# Side-chain changes in a nanobody against ribosomal protein uL23

The target is the bacterial large ribosomal subunit protein uL23.

Target sequence: MRDPRTIILAPIITEKSMYLKEKYNQVSFWVDPSANKIEIKKAVEDLFKVKVVDVQTIRVKGKPKGGFRNPGRTSIRKKAIVRLAEGQTIEFFETL

Starting nanobody, numbered sequentially rather than by an antibody scheme: QVQLVESGGGMVQPGGSLRLSCAASGFTFRDYWMSWVRRAPGKGPEWVSYIFLSNDFTIYADSVKGRFTISRDNAKNTLYLQMNSLKPEDTALYYCARIKGFVIGSYDYWGQGTQVTVSS

Modelled complex:
Amino acid sequence: MRDPRTIILAPIITEKSMYLKEKYNQVSFWVDPSANKIEIKKAVEDLFKVKVVDVQTIRVKGKPKGGFRNPGRTSIRKKAIVRLAEGQTIEFFETL
Amino acid sequence: QVQLVESGGGMVQPGGSLRLSCAASGFTFRDYWMSWVRRAPGKGPEWVSYIFLSNDFTIYADSVKGRFTISRDNAKNTLYLQMNSLKPEDTALYYCARIKGFVIGSYDYWGQGTQVTVSS
């Protein structure tokens, strides 16, 4: 099994992803595009010490872009939506 | 022993630019989520930006979006903050912070800070 930190790249923190967390106990991550659902499940369970009951993956294509103000990057990404077992949670944000 | 050492601060006029650096040692830098946090005179800490495990995954406070860019060089164990279009309200002591575990807004190690002063 690969290092979980090479699989789970970043949390996805948007109004939509926070809604999924609140309503369905689903947490969203950007993950290594080569990772499969089994690897993602184990990585989340190992990193966050939680029980995962379901993983959905969505492949997100990059688009060709020129002239962006930010350094222009269009990369293929994979999103994982991970449902946690009842009573389990992962916190992504706290007020300082 | 974990160490975070900030540098690159200074005095600039409004509209100017600065690039902050943070040299990390004593831990596997590439495995950690990192943050820049600032403390203005008489105020509590305010997060500025988070960077996850690569330069493709960043978030910014609304007050700095479009002006500041966080980045990391995992080969050099260094975190950066490029600050453009600086304003007097950006005046603060800027800290490099390691995010504790995977809880955004929770930090287990801080640098000493580097002072940024923006005044006309």
């Amino acid at each position: 099994m690969r290092d979980p930190r090479t699989i789970i790249l970043a949390p996805i923190i948007t109004e939509k992803s926070m809604y999924l967390k609140e309503k369905y106990n689903q947490v969203s991550f950007w993950v290594d595009p080569s990772a499969n659902k089994i690897e993602i499940k184990k990585a989340v369970e190992d990193l966050f010490k939680v029980k995962v009951v379901d993983v959905q993956t969505i492949r997100v294509k990059g688009k060709p872009k020129g002239g962006f103000r930010n350094p222009g990057r269009t990369s293929i990404r994979k999103k994982a939506i991970v449902r946690l077992a009842e009573g389990q949670t992962i916190e992504f944000f706290e007020t300082l | 022993q974990v160490q975070l050492v900030e540098s690159g601060g200074g005095m600039v006029q409004p509209g100017g630019s600065l690039r902050l650096s943070c040299a990390a040692s004593g831990f596997t830098f590439r495995d950690y989520w990192m943050s820049w946090v600032r403390r203005a005179p008489g105020k509590g800490p305010e997060w500025v930006s988070y960077i996850f495990l690569s330069n493709d995954f960043t978030i910014y406070a609304d007050s700095v979006k479009g002006r500041f860019t966080i980045s990391r060089d995992n080969a050099k164990n260094t975190l950066y903050l490029q600050m453009n279009s600086l304003k007097p309200e950006d005046t603060a002591l800027y800290y490099c912070a390691r995010i504790k575990g995977f809880v955004i807004g929770s930090y287990d190690y801080w640098g000493q800070g580097t002072q940024v002063t923006v005044s006309s």

Every structure and every shift in binding described here is computed, not measured.

## 1. Phe52Tyr

Following Phe52Tyr in CDR2, how does the candidate compare with its parent, the starting nanobody?

Result: It is predicted to bind worse, so the parent stays. The binder's Phe52 rests against Ala10 and Pro11 on a target strand, while the tyrosine candidate cannot be placed reliably. A plausible reading is that this small nonpolar patch offers the added hydroxyl no partner to replace water.

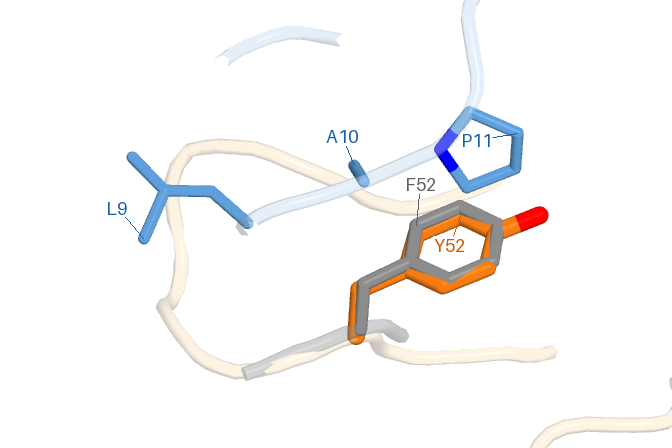
Phe52Tyr beside target Leu9, Ala10 and Pro11, with the old side chain in gray, the new one in orange and target residues in blue. Each close-up shows one of several predicted models, with close polar atoms joined by dashes; the text goes by what most predictions agree on, which may be fewer bonds.

## 2. Phe102Ile

The budget covers only candidates that improve binding. Does Phe102Ile in CDR3 qualify?

Result: It does not; predicted binding goes down. The parent's Phe102 lies against Leu47 and Phe48 on a target helix, and with isoleucine the modelled complex is uncertain. Isoleucine is also hydrophobic, so the loss may reflect the reach and flat face of the ring. Phe102 stays.

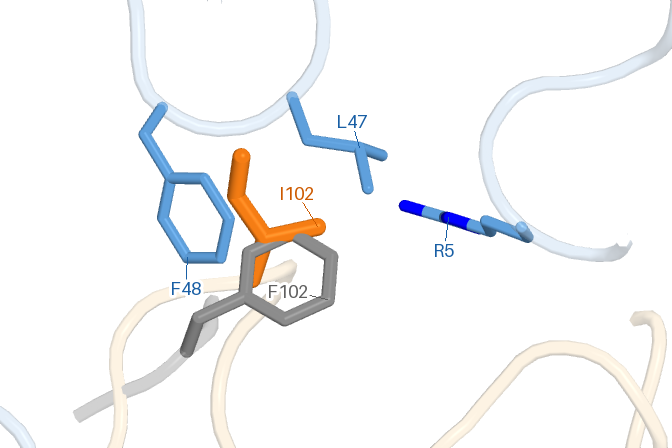
Phe102Ile laid onto the parent's pose, with target Arg5, Leu47 and Phe48.

## 3. Ile104Leu

Is Ile104Leu in CDR3 harmful or helpful?

Result: Very helpful, according to the prediction. Ile104 makes backbone-to-backbone hydrogen bonds with target Phe92 and Glu94 and touches Phe92 and Phe93. Leu104 keeps only the bond to Phe92 and the packing against Phe93, but contacts appear elsewhere: binder Trp33, Val103 and Ser106 meet target Phe92, Phe93 and Glu94, respectively. Moving the side-chain branch away from the backbone may let the binder settle better along this target loop. This candidate becomes the parent.

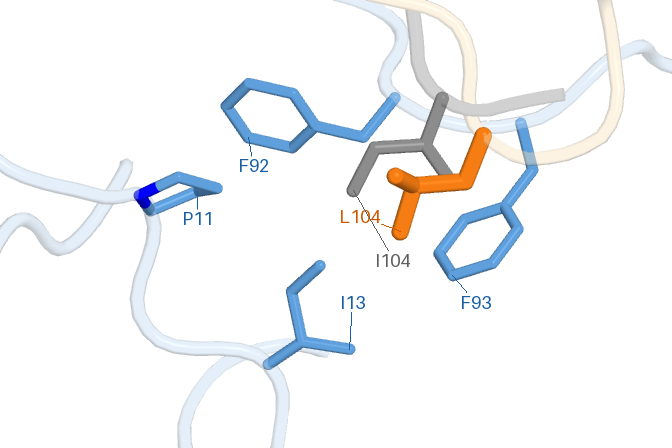
Ile104Leu with target Pro11, Ile13, Phe92 and Phe93.

## 4. Leu53Ile

After Leu53Ile in CDR2, how does binding compare with the parent's?

Result: It is predicted to be far worse. Leu53 only grazes target Arg5, Ile8 and Leu9. Ile53 sits against Leu9, and binder Asp56 gains a backbone hydrogen bond to target Arg77, but binder Asp31 and Trp33 lose their packing against target Arg5 and Phe92, respectively. Branching next to the backbone may shift the binder at the expense of those contacts. Leu53 is retained.

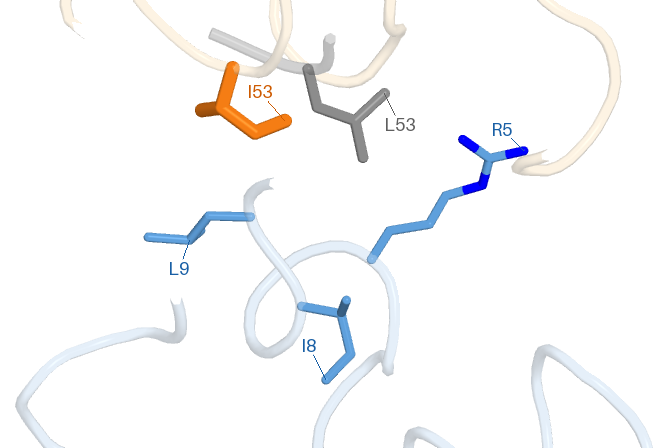
Leu53Ile with target Arg5, Ile8 and Leu9.

## 5. Phe52Met

If only improvements are worth paying for, does Phe52Met qualify?

Result: No; predicted binding falls sharply, and the parent is kept. The ring that covers target Ala10 and Pro11 is gone, and no dependable pose emerges. Methionine is nonpolar but flexible, which suggests that this patch needs a rigid, flat surface as well as hydrophobicity.

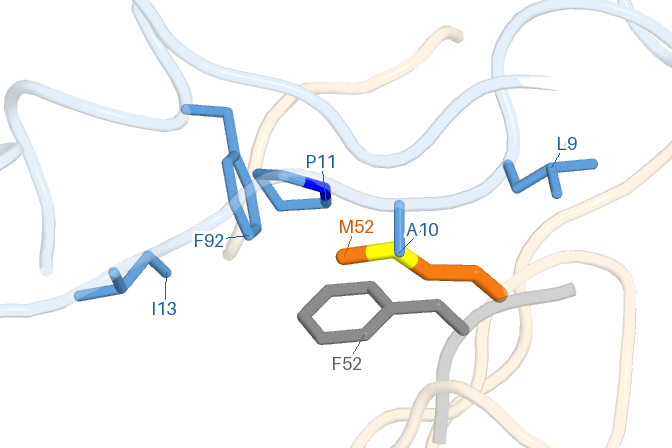
Phe52Met with target Leu9, Ala10, Pro11, Ile13 and Phe92.

## 6. Asp31Phe + Phe52Trp + Leu104Tyr

Is Asp31Phe + Phe52Trp + Leu104Tyr, one change in each CDR, harmful or helpful?

Result: Very harmful, by prediction. In the parent, Asp31 contacts target Arg5 and makes a backbone hydrogen bond to it, Phe52 covers target Ala10 and Pro11, and Leu104 holds the target loop at Phe92 and Phe93. The candidate has no reliable pose to compare with this. All three side chains grow, so crowding is possible, but no single change can be blamed. None is carried forward.

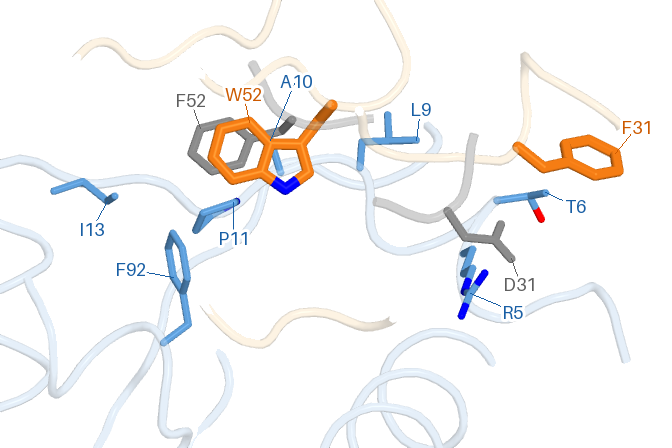
Phe52Trp and Asp31Phe with target residues including Arg5, Ala10, Pro11 and Phe92.

## 7. Leu104Trp

With Leu104Trp alone, how does the candidate compare with the parent?

Result: It is expected to bind far worse. Leu104 lies against target Phe93 while its backbone pairs with that of Phe92, whereas the tryptophan candidate has no trustworthy placement. The indole may be too bulky to let the two backbones approach in the same way. Leu104 stays.

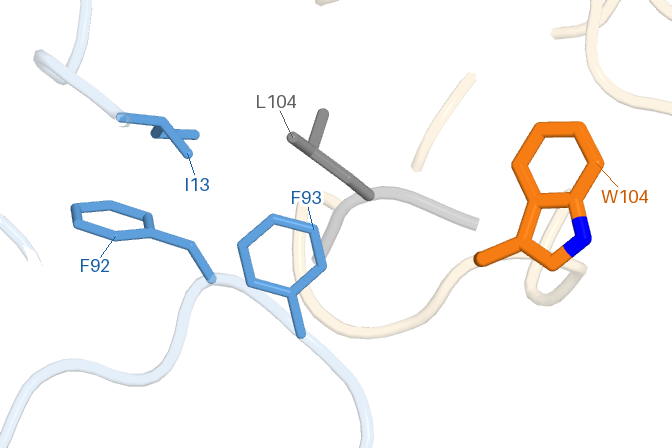
Leu104Trp laid onto the parent's pose, with target Ile13, Phe92 and Phe93.

## 8. Val103Phe

Does Val103Phe in CDR3 earn a place in a budget reserved for better binders?

Result: It does not; computed binding drops, and Val103 stays. Valine touches target Phe93 and Glu94, while phenylalanine reaches Glu91, Phe92 and Phe93 and gives up Glu94. These contacts do not clearly explain the loss. Placing a ring next to the target's rings is no guarantee of a better design.

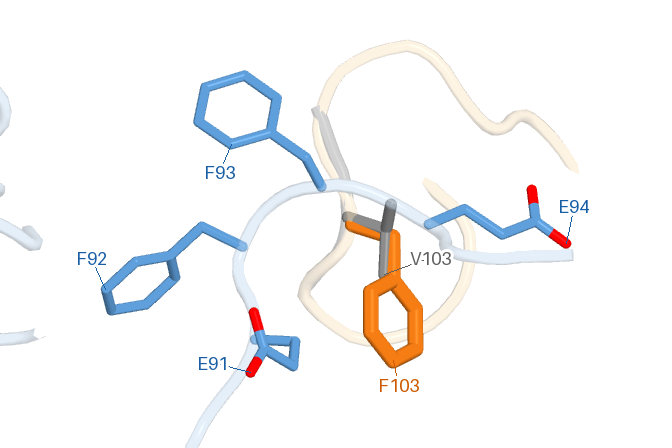
Val103Phe with target Glu91, Phe92, Phe93 and Glu94.

## 9. Asp31Tyr

Does Asp31Tyr in CDR1 harm or help?

Result: It helps, in the prediction. Asp31 contacts target Arg5 and forms a backbone hydrogen bond to it. Tyr31 loses that bond but lies against both Arg5 and Asp3 of the target and hydrogen-bonds to Asp3. Binder Leu53 also gains packing and a backbone-to-backbone hydrogen bond with target Leu9. The benefit may come from offering the acidic Asp3 a neutral partner, from the closer fit of CDR2, or both. This candidate becomes the parent.

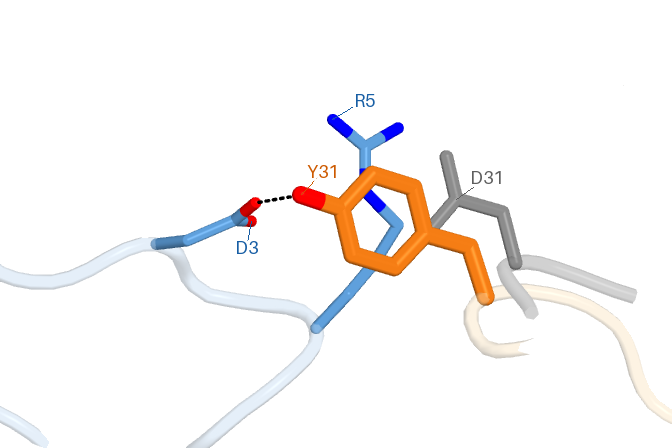
Asp31Tyr with target Asp3 and Arg5.

## 10. Tyr31Asp + Phe52Tyr + Phe102Tyr

Following Tyr31Asp + Phe52Tyr + Phe102Tyr, how does the binder compare with the parent?

Result: It is predicted to bind far worse, and the parent stands. The candidate removes the tyrosine that bonds to target Asp3 and adds hydroxyls to the rings facing two nonpolar target patches, Ala10 with Pro11 and Leu47 with Phe48. Its pose is uncertain. Earlier candidates cast suspicion on the first two changes, so the effect of Phe102Tyr itself remains unknown.

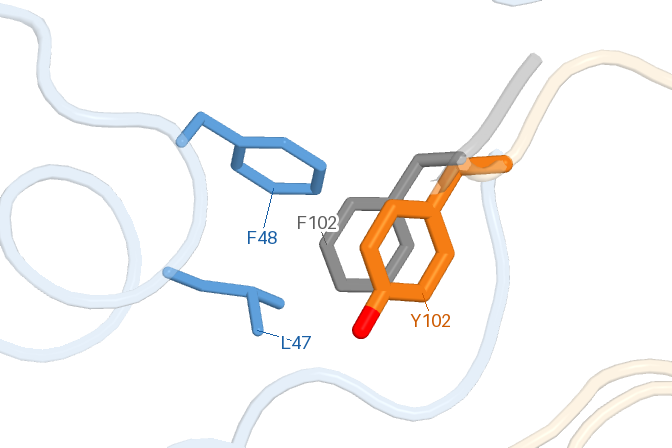
Phe102Tyr with target Leu47 and Phe48.

## 11. Phe102Trp

Only gains in binding justify the expense. Does Phe102Trp qualify?

Result: No; modelled binding declines. Tryptophan meets the same target residues as phenylalanine, Leu47 and Phe48, so the contacts alone do not account for the difference. Since the smaller isoleucine also does worse, a phenyl ring seems the closest match to this helix surface. The parent keeps Phe102.

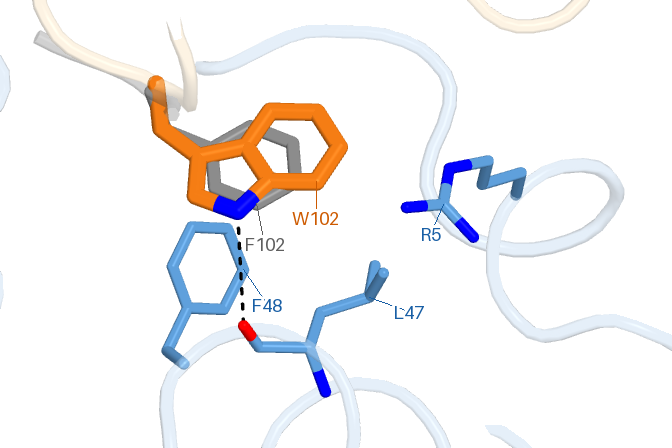
Phe102Trp with target Arg5, Leu47 and Phe48.

## 12. Tyr31Asp + Leu53Trp + Ser106Ala

Is Tyr31Asp + Leu53Trp + Ser106Ala harmful or helpful?

Result: Helpful, the prediction suggests. Asp31 loses tyrosine's hydrogen bond to target Asp3 and puts a like charge near it, but forms a salt bridge and a backbone hydrogen bond with target Arg5. Trp53 gives up leucine's backbone bond to target Leu9 and spreads across Arg5, Ile8, Leu9 and Leu47. In CDR3, Ala106 rests on target Glu94, which serine only brushes.

The indole's broad coverage, from strand to helix, is an appealing explanation, but neither Trp53 nor Ala106 is tested alone, so the credit belongs to the combination. All three changes pass into the new parent.

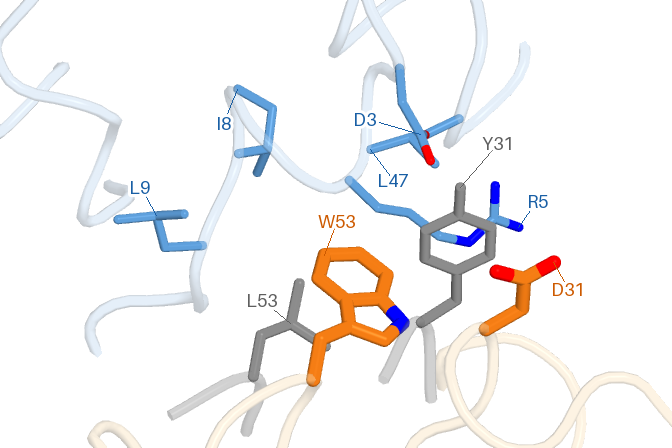
Leu53Trp and Tyr31Asp with target Asp3, Arg5, Ile8, Leu9 and Leu47.

## 13. Leu104Trp

When Leu104Trp is made in this parent, how does binding compare?

Result: It is again predicted to be far worse. Leucine's backbone pairing with target Phe92 and its contact with Phe93 disappear. Trp104 instead lies against target Phe92, Thr95 and Leu96, with a backbone hydrogen bond to Thr95. Binder Val103 trades target Phe93 and Glu94 for Glu91, and binder Ala106 loses Glu94, although binder Phe52 gains target Phe92. The large ring appears to push CDR3 out of register with the target loop. Leu104 is kept.

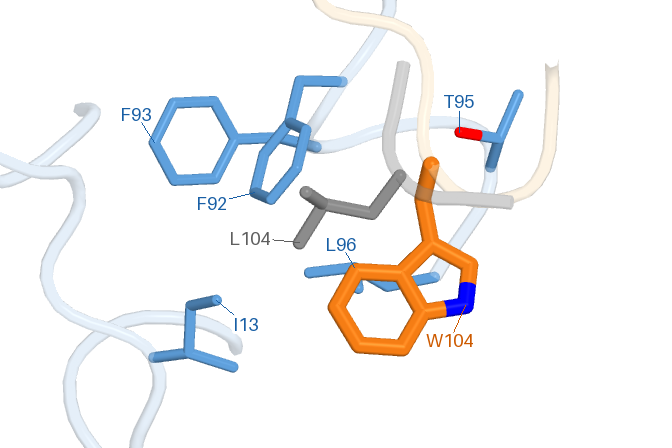
Leu104Trp with target Ile13, Phe92, Phe93, Thr95 and Leu96.

## 14. Phe52Asn

On a budget limited to improvements, does Phe52Asn make the cut?

Result: It does not; expected binding drops steeply. A short polar amide replaces the ring over target Ala10 and Pro11, and the complex cannot be modelled with confidence. Asparagine probably covers too little of the patch and is costly to bury there. The parent is unchanged.

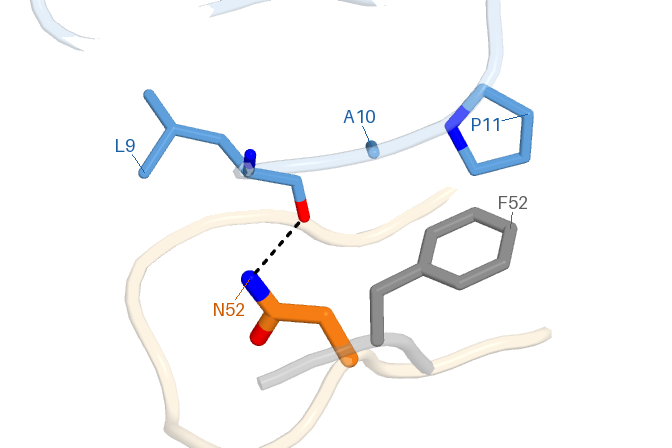
Phe52Asn with target Leu9, Ala10 and Pro11.

## 15. Phe52Ile

Is Phe52Ile harmful or helpful?

Result: Very harmful, as computed, so Phe52 stays. Isoleucine keeps the position nonpolar, yet no convincing arrangement replaces the parent's packing against target Ala10 and Pro11. Together with methionine and asparagine, and the milder loss with tyrosine, this points to a preference for a flat ring without a polar group.

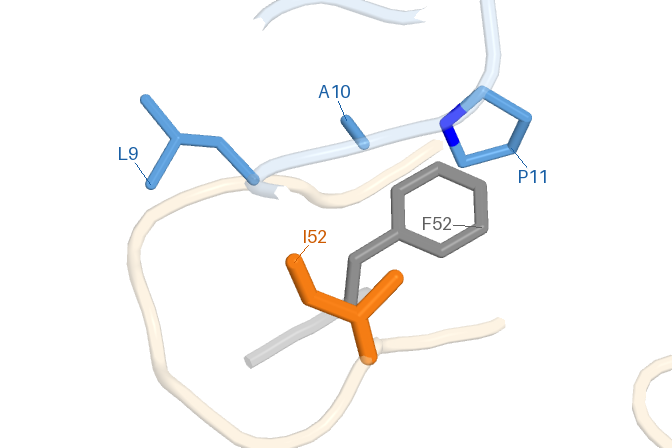
Phe52Ile with target Leu9, Ala10 and Pro11.

## 16. Asp31Glu

Following Asp31Glu, how does the candidate compare with the parent?

Result: It is predicted to bind comparably. Glu31 still touches target Arg5 but loses aspartate's salt bridge and backbone hydrogen bond to it. It also no longer holds a negative charge close to target Asp3, so lost attraction and relieved repulsion may roughly cancel. The parent keeps Asp31.

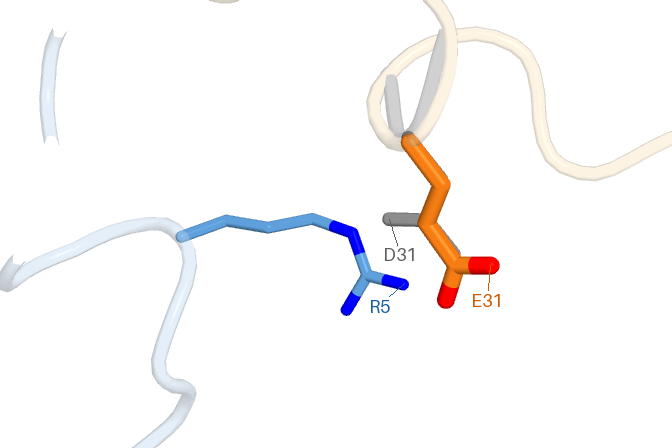
Asp31Glu with target Arg5.

## What uL23 wants from a binder

The best design overall is candidate 12: QVQLVESGGGMVQPGGSLRLSCAASGFTFRDYWMSWVRRAPGKGPEWVSYIFWSNDFTIYADSVKGRFTISRDNAKNTLYLQMNSLKPEDTALYYCARIKGFVLGAYDYWGQGTQVTVSS

It differs from the start by Leu53Trp + Ile104Leu + Ser106Ala. It is predicted to bind far better than the starting nanobody, and its interface is modelled with confidence.

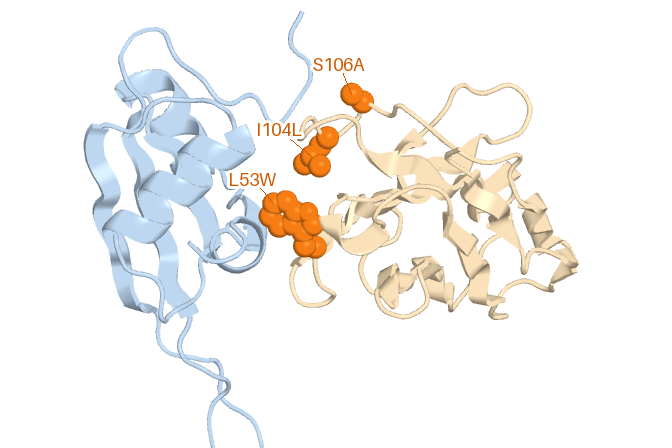
The whole final complex, with the target in pale blue, the binder in pale orange and the side chains that differ from the start as orange spheres.

The predictions favor a largely hydrophobic interface with closely matched shapes. They prefer phenylalanine at binder position 52, over target Ala10 and Pro11, and at position 102, against target Leu47 and Phe48. Along the target loop from Phe92 to Glu94, they favor a compact valine at binder position 103 and leucine at 104, whose backbone pairs with the target's. Binder Trp33 contacts target Pro11 and Phe92, and binder Phe57 contacts target Leu9, Ala10 and Trp30, though neither position is varied.

The binder's Trp53 and Ala106 are favored as part of a combination with Asp31. Position 31 appears more tolerant: tyrosine improves on aspartate in one parent, and glutamate matches it in another.

The predictions argue against replacing either phenyl ring at binder positions 52 and 102, against isoleucine at 53 or 104, and against the extra bulk of phenylalanine at 103 or tryptophan at 104. They favor side chains that fit their own site while preserving the binder's contacts elsewhere.